Scientist: The target is the pEK499-p136 HEPN domain-containing protein from Labilibaculum filiforme, and the binder is a 92-residue minibinder.

Target sequence: MQHDFEDHEIKFHTHQLYYNSIFISLYSFLEKKMNQLCKLAEKENILKLNDLNGNGVIKYYNYITKVLLIDLNTVEDEWELIKKYNKLRNQLVHSPVNTIDNKNSNLITIFKSIANLNYKERENSFTFEIADKQLLLDFKKAINSFLHEVFYERIKH

Starting binder sequence: MSLEELFDILERLFELFLKDLESDDSEELFKRFAKHSPHAKGVFVLLFLFFSFFDEAEKGDDPEEAKALFASALDEELLKDLVEFMAMLVDD

The two are predicted to dock like this:
Amino acid sequence: MQHDFEDHEIKFHTHQLYYNSIFISLYSFLEKKMNQLCKLAEKENILKLNDLNGNGVIKYYNYITKVLLIDLNTVEDEWELIKKYNKLRNQLVHSPVNTIDNKNSNLITIFKSIANLNYKERENSFTFEIADKQLLLDFKKAINSFLHEVFYERIKH
Amino acid sequence: MSLEELFDILERLFELFLKDLESDDSEELFKRFAKHSPHAKGVFVLLFLFFSFFDEAEKGDDPEEAKALFASALDEELLKDLVEFMAMLVDD
């Protein structure tokens, strides 16, 4: 009984860390691929990445669509999901307790809209966790479709 | 072990776990790894830290600072956990 209880606590905590690690790894892969495309295209362009405001996947998307003029309408749904996951990634990295201040109503609304993200809303806090692997599988599918379209359209140009 | 070799291993682990999530046998690699739960926790901390620092390396003008930050989070216990996990995979 005592041993079984301790094993359950360890496996549950480890399972959360496992899902968070996979999520961050997926995000890092996406960001790296978008950065690599932008860096390569930058060599043949007057406008550089550093001429744009912002950072990360949002900045790279803006460079791809507004500087390189690549049309990504066919993966608009995937991009909308990636933008939500950008917010989730930022909270996972910067918030050690997976908690959002209740006053941040815009961020809470975004998190409530993420399919398969578990959350608890209390009087003074909003907590969240990745508890369903389907979130990770959806993210992988979105990344693959998005990057396939980005690189396909880049090659045609 | 060099940092480059460690990074290659961590990327391969990511791919293995991602395939494990896609399998019909729902997370069998994770379940085997959870039997070694003290070591599993250390490996997943290492994965999280490694991929979390990618954004800093891409933004930063000093890749050696990013490596130093990652190295400061790395310790012998985490490396031991990684080695024991890799050995577990070979046994099958």

Colleague: The structures here are computed, not measured, and so is every verdict on binding: each one is a prediction.

Scientist: The first variant carries three replacements in the binder: D20L on helix 1, F30Y on helix 2 and S37A in a loop. How does it fare against the starting design?

Colleague: It is predicted to be strongly damaging, so the starting design stays the working design. The model no longer finds a placement it trusts, so there are no new contacts to read. Before the change, Phe30 lies against the target's Thr14, His15 and Tyr18, Asp20 only grazes the target's Tyr18, and Ser37 has no lasting contact. With three changes made together, the fault can't be pinned on any one.

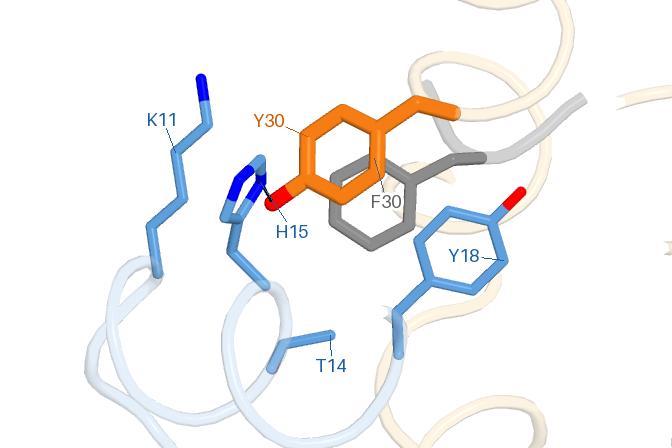
The F30Y replacement, with the old side chain in gray, the new one in orange and the target's Lys11, Thr14, His15 and Tyr18 in blue. The close-ups each come from a single predicted structure, whose polar contacts are dashed; only those that persist from model to model count as bonds in the text.

Scientist: Next is a single replacement, F51N, in the middle of the binder's helix 3. What does it do?

Colleague: The predicted effect is clearly positive, and F51N is carried forward. Phe51 rests on the target's Ile24, Ser25 and Ser28. Asn51 still touches all three and adds hydrogen bonds to Ser25 and Ser28. The likely reason is polarity: two of those three neighbors are serines, which an amide side chain can bond to and a phenyl ring cannot.

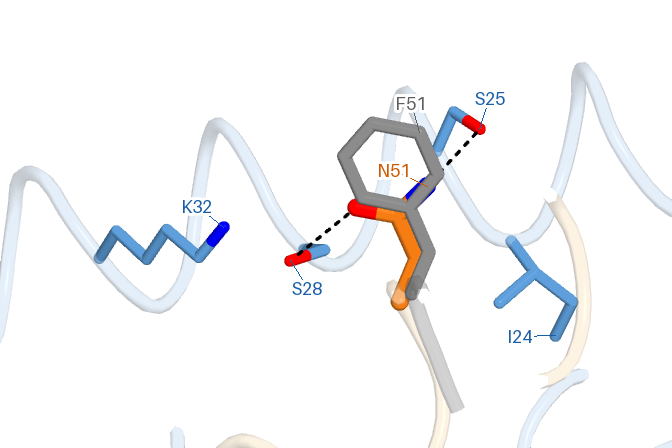
The F51N replacement beside the target's Ile24, Ser25, Ser28 and Lys32.

Scientist: Now F30Y returns, this time with A34V, one turn further along helix 2. Does the working design improve?

Colleague: Yes, predicted binding is plainly stronger, and both replacements are kept. Tyr30 stays against the target's His15 and Tyr18, gives up Thr14, and gains a side-chain hydrogen bond to the backbone of His15. Position 34 contributes little either way: Ala34 brushes the target's Lys11, and Val34 brushes Thr14. The tyrosine's added hydroxyl probably helps, since it keeps the aromatic ring and brings a polar group. Still, the two changes arrive together, so the gain belongs to the pair.

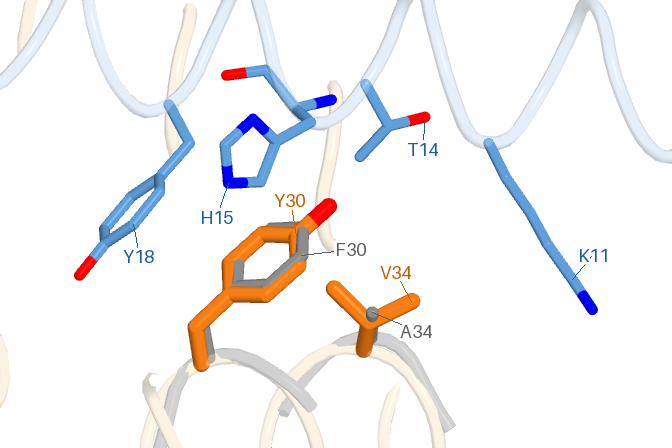
The F30Y and A34V replacements near the target's Lys11, Thr14, His15 and Tyr18.

Scientist: F17A cuts a helix 1 phenylalanine down to a methyl group. What is the outcome?

Colleague: This variant is predicted to bind worse, and the working design keeps Phe17. Both side chains touch the same target residues, Tyr18 and Ile22, so the list of neighbors doesn't explain the loss by itself. Size probably does: alanine has far less surface to offer them. Nearby, the binder's Phe14 also loses its contact with Ile22, and the backbone of Ser52 loses its hydrogen bond to the target's Arg89.

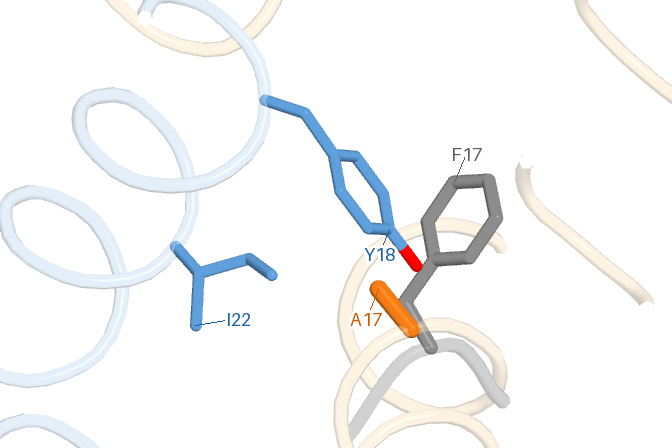
The F17A replacement facing the target's Tyr18 and Ile22.

Scientist: What about E22K on helix 1 combined with F44Y on helix 3?

Colleague: That pair is computed to be highly unfavorable and is dropped. The model can't place this binder with confidence. In the working design, Glu22 forms a salt bridge with the target's Lys140, while Phe44 sits among Thr14, Leu17 and Tyr18. Lysine at position 22 would set a positive charge opposite another one, which is a plausible cause of trouble, but F44Y is never separated from it here.

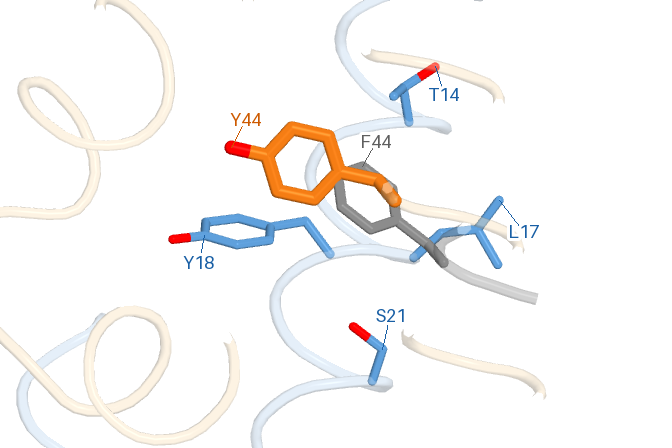
The F44Y replacement laid onto the earlier design's pose, with the target's Thr14, Leu17, Tyr18 and Ser21.

Scientist: A gentler set, then: E22D, L47I and E58Q. Each new side chain resembles the old one. Is that tolerated?

Colleague: No, predicted binding is much weaker, and none of the three is kept. Asp22 holds the salt bridge to the target's Lys140 but loses the closer packing that Glu22 had along that lysine. Ile47 only skims Ser21, where Leu47 had a firmer contact. Gln58 still grazes Asn35 but no longer reaches Tyr60. Any of these could matter, and this variant alone can't rank them.

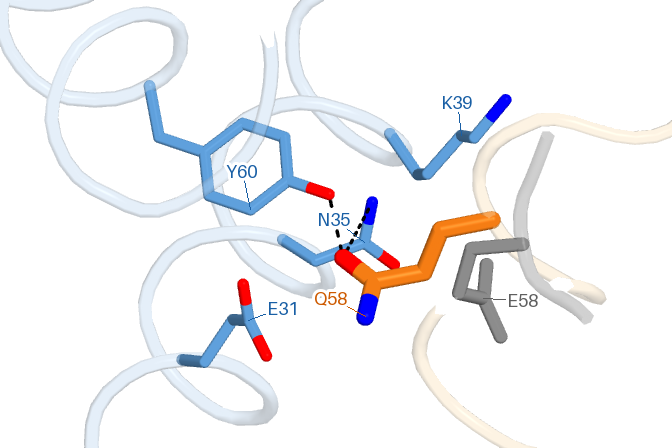
The E58Q replacement near the target's Glu31, Asn35, Lys39 and Tyr60.

Scientist: The next variant has F14A and L18Q on helix 1, plus F54Y on helix 3. What happens?

Colleague: It is predicted to be severely damaging, so the working design is unchanged. Again no trustworthy placement emerges. Phe14 covers the target's Ile22, Ser25 and Leu26, and Leu18 touches Leu26 and Lys140, while Phe54 has no lasting contact at this stage. Two greasy side chains are lost from one face of helix 1, one by shrinking and one by turning polar. That may well be the problem, though the three changes are not tested apart.

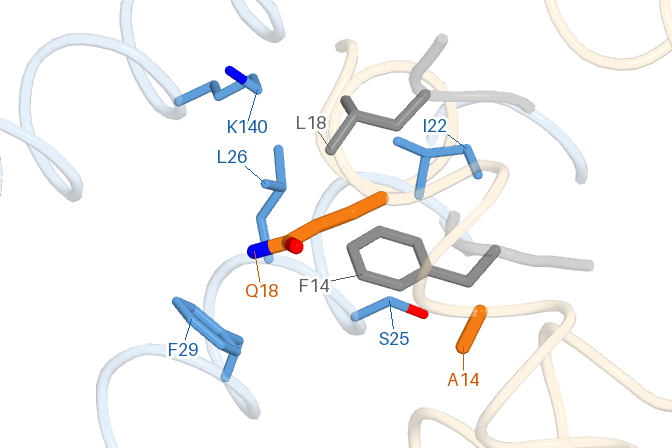
The F14A and L18Q replacements laid onto the earlier design's pose, with the target's Ile22, Ser25, Leu26, Phe29 and Lys140.

Scientist: And E27D in a loop, with F48L and F54R on helix 3?

Colleague: The predicted effect is negative, and all three are left out. Asp27 keeps its hydrogen bonds to the target's His15 and Tyr19. Leu48 retains Ser21 and Ile24 but loses Asn20, Leu92 and Val93, all of which Phe48 reaches. Arg54 ends up near the target's Lys32, a like charge. Less contact at 48 and repulsion at 54 both fit the result, but their shares can't be divided.

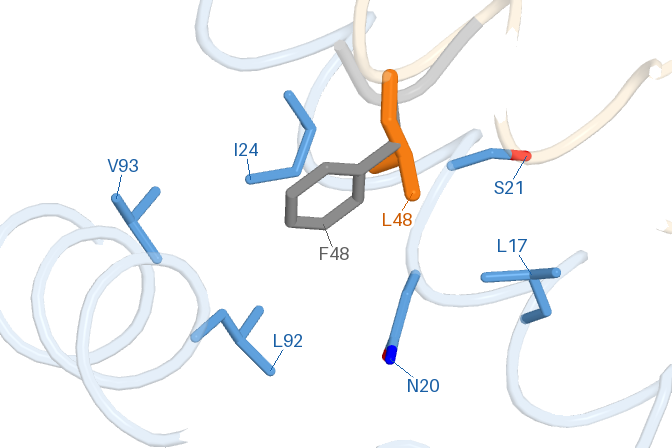
The F48L replacement among the target's Leu17, Asn20, Ser21, Ile24, Leu92 and Val93.

Scientist: Next come Y30E on helix 2 and F48M and F54Y on helix 3. Better or worse?

Colleague: Far worse, by prediction, and the working design stands. The whole binder shifts on the target. Glu30 bonds to His15 and still touches Tyr18, but the aromatic ring is gone. Met48 keeps only Val93 out of Phe48's five neighbors, and Tyr54 merely skims Glu31, Lys32 and Asn35. Because the pose moves and three residues change, no single one can be blamed.

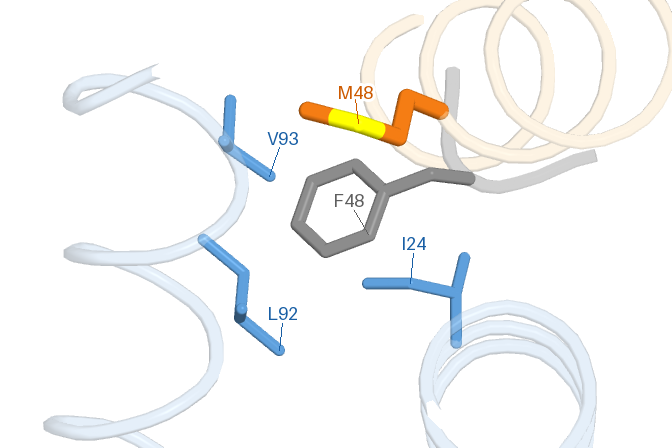
The F48M replacement, with the old binder laid onto the new pose, beside the target's Ile24, Leu92 and Val93.

Scientist: How about D25G in a loop, with K41S and F54L on helix 3?

Colleague: This one is predicted to be neutral, about level with the working design, so it isn't adopted. Lys41 touches the target's His13, Thr14 and Leu17, whereas Ser41 keeps only Thr14. Gly25 comes slightly nearer Lys133, and position 54 has no lasting contact before or after. The trio as a whole is tolerated, which suggests that Lys41's extra reach isn't essential, unless another change makes up for it.

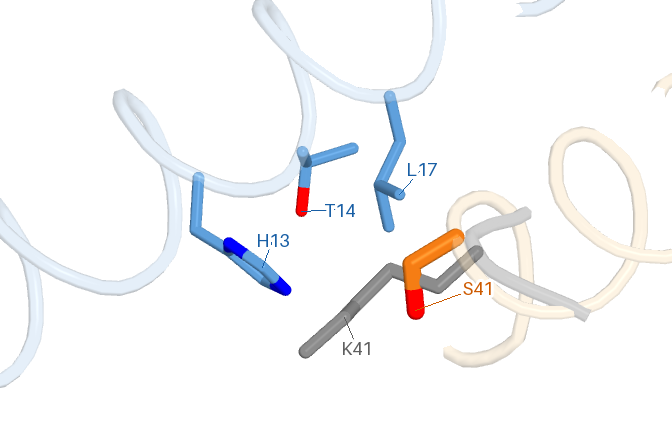
The K41S replacement near the target's His13, Thr14 and Leu17.

Scientist: K41S appears again, now with L18I on helix 1 and F50T on helix 3. Does the new company matter?

Colleague: This combination is predicted to be advantageous, and all three replacements join the working design. Ile18 holds the same neighbors as Leu18, the target's Leu26 and Lys140. Ser41 again keeps only Thr14. Phe50 just grazes Lys32, and Thr50 lets go of it. Elsewhere the binder's Val45 gains Leu17, Ser52 gains Val93 and Asp55 gains Gly56. The direct contacts don't show which replacement brings the benefit.

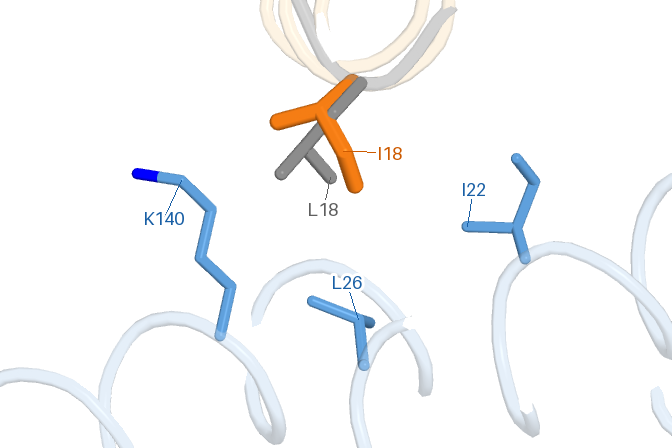
The L18I replacement beside the target's Ile22, Leu26 and Lys140.

Scientist: E22D has only been seen in company so far. What does it do alone?

Colleague: Alone, it is computed to be very unfavorable, and Glu22 stays. The model loses confidence in where the binder sits. The charge is unchanged, so the difference is length: aspartate is one methylene shorter and probably meets the target's Lys140 less well. That is an inference, and the size of the drop is more than the contacts can explain.

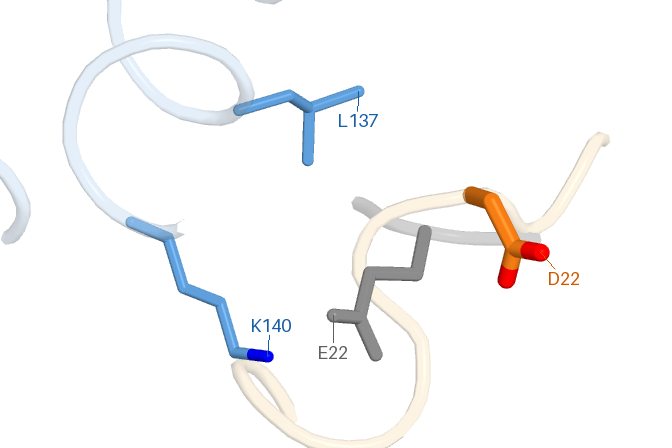
The E22D replacement laid onto the earlier design's pose, with the target's Leu137 and Lys140.

Scientist: Near the far end of helix 3, K59N shortens a lysine. Is it tolerated?

Colleague: Not quite: the variant is predicted to bind worse, and Lys59 is retained. Lys59 makes a hydrogen bond to the target's Asn55, in a loop, and Asn59 has no lasting contact at all. The shorter side chain probably can't reach. Around it, the binder's Phe54 loses Glu31 and Asn35, and Asp55 loses its bond to the backbone of Gly56.

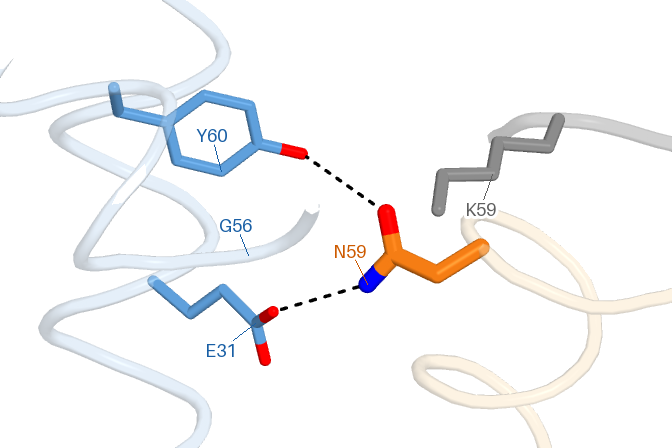
The K59N replacement, with the old binder laid onto the new pose, near the target's Glu31, Gly56 and Tyr60.

Scientist: What if E22D is paired with S37A?

Colleague: Predicted binding is again much weaker, and neither change is kept. This time a pose is found, but it has shifted. Asp22 does form the salt bridge with the target's Lys140, yet lacks the broader contact Glu22 makes there. Ala37 only brushes Thr14. Phe44 loses Thr14 and Glu27 loses its packing against Tyr19. So keeping the salt bridge isn't enough to rescue the variant.

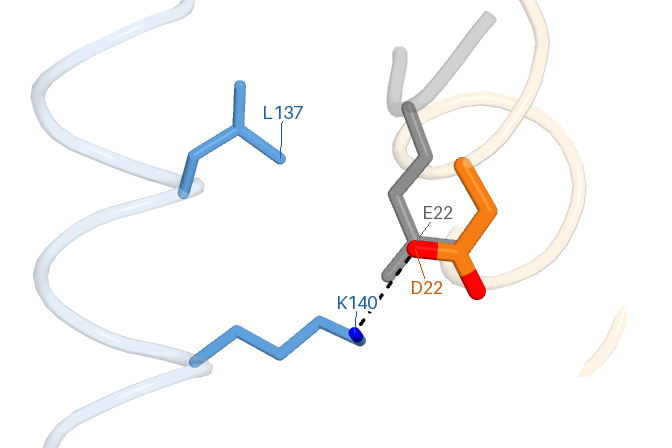
The E22D replacement near the target's Leu137 and Lys140.

Scientist: Back to position 17, with F17L. Leucine is greasy and larger than alanine. Does it suffice?

Colleague: It is predicted to be damaging, though not drastically, and Phe17 remains. Leu17 in the binder touches the same two target residues, Tyr18 and Ile22. As with alanine, the identity of the neighbors doesn't change, so the likely loss is the broad aromatic surface. The binder's Phe14 again lets go of Ile22.

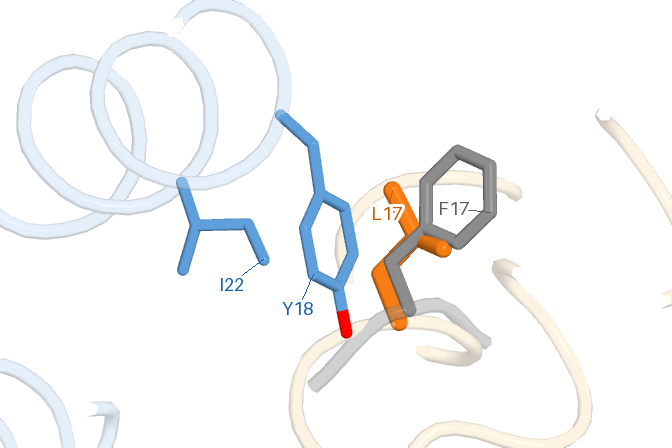
The F17L replacement facing the target's Tyr18 and Ile22.

Scientist: And F14S together with E22D, both on helix 1?

Colleague: The predicted effect is strongly negative, and the working design is untouched. No reliable placement is found. Phe14 covers the target's Ile22, Ser25 and Leu26, a job for which serine is small and polar. But E22D is harmful by itself in the predictions, so this variant says little about position 14.

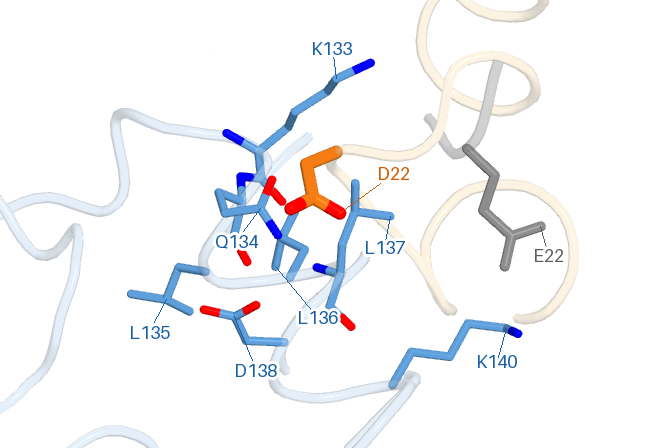
The E22D replacement laid onto the earlier design's pose, with the target's Lys133 to Asp138 and Lys140.

Scientist: E58Q alone, on helix 3: does removing that charge matter?

Colleague: Hardly: it is predicted to make no real difference, and Glu58 is kept. Both side chains only graze the target's Asn35 and Lys39. A residue so lightly engaged probably has little to lose when its charge goes.

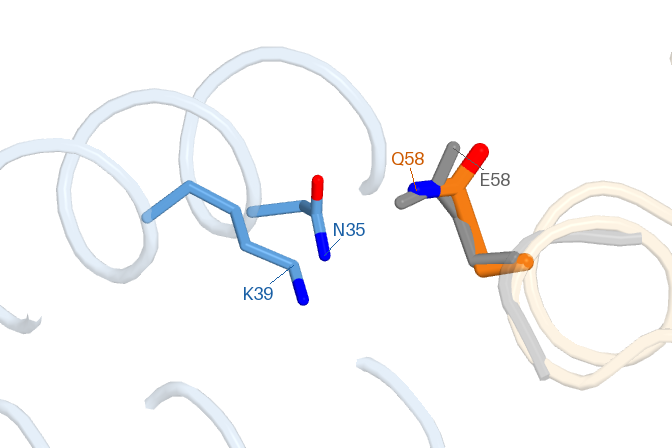
The E58Q replacement near the target's Asn35 and Lys39.

Scientist: Then E22D with K59N and K67E, the last of these on helix 4?

Colleague: That variant is predicted to bind far worse, and nothing is carried over. Asp22 now leans on the target's Leu137 and has lost Lys140 altogether. Asn59 again lacks the bond to Asn55. Residue 67 has no lasting contact before or after. E22D and K59N are each unfavorable alone in the predictions, so the result is no surprise, while K67E remains unjudged.

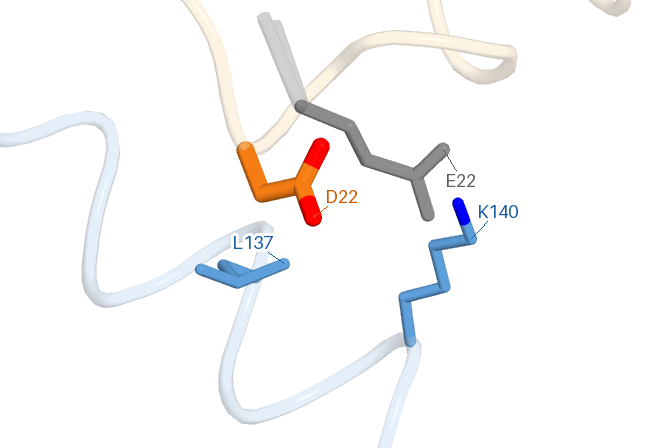
The E22D replacement near the target's Leu137 and Lys140.

Scientist: Which design is the overall best, and how does it compare with the start?

Colleague: It is the working design set by L18I, K41S and F50T, on top of F51N, F30Y and A34V. Its predicted binding is far stronger than the starting design's.

Final binder sequence: MSLEELFDILERLFELFIKDLESDDSEELYKRFVKHSPHASGVFVLLFLTNSFFDEAEKGDDPEEAKALFASALDEELLKDLVEFMAMLVDD

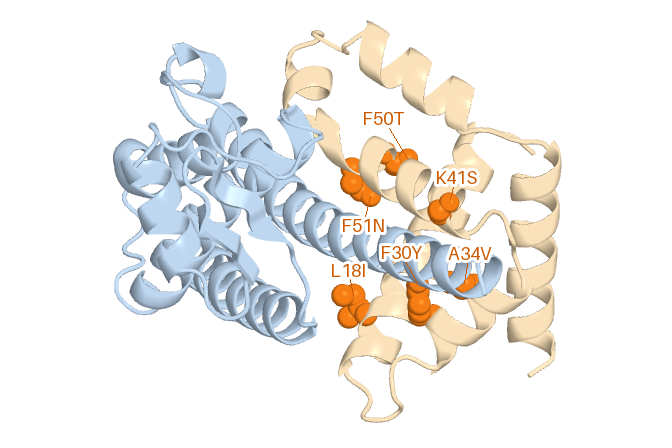
The whole final complex, with the target in pale blue, the binder in pale orange and the side chains that differ from the start as orange spheres.

Scientist: So what does this target want from a binder?

Colleague: The predictions favor a greasy, largely aromatic face with polar groups at a few exact places. On helix 1, position 17 wants phenylalanine against the target's Tyr18 and Ile22; alanine and leucine both fall short alone. Position 22 wants glutamate for Lys140. Aspartate fails alone and in every combination tried, even when the salt bridge survives, and lysine fares badly in its one combination.

On helix 3, position 51 favors asparagine, which bonds to Ser25 and Ser28, and position 59 favors a lysine long enough to reach Asn55. On helix 2, tyrosine at position 30 looks good beside His15 and Tyr18, though its gain came with A34V and it also appears in a failed trio.

Other advice is more tentative. Phe14, Phe44 and Phe48 fill greasy contacts, and variants that change them do poorly, but always alongside other replacements. Isoleucine suits position 18, and serine is acceptable at 41, again judged only in combinations. Position 58 seems free to be glutamate or glutamine.

What to avoid, then, is trimming the large side chains that cover Tyr18 and Ile22, shortening the acid that faces Lys140, or placing a positive charge near the target's lysines. That last point rests on charge and on mixed variants, not on an isolated test.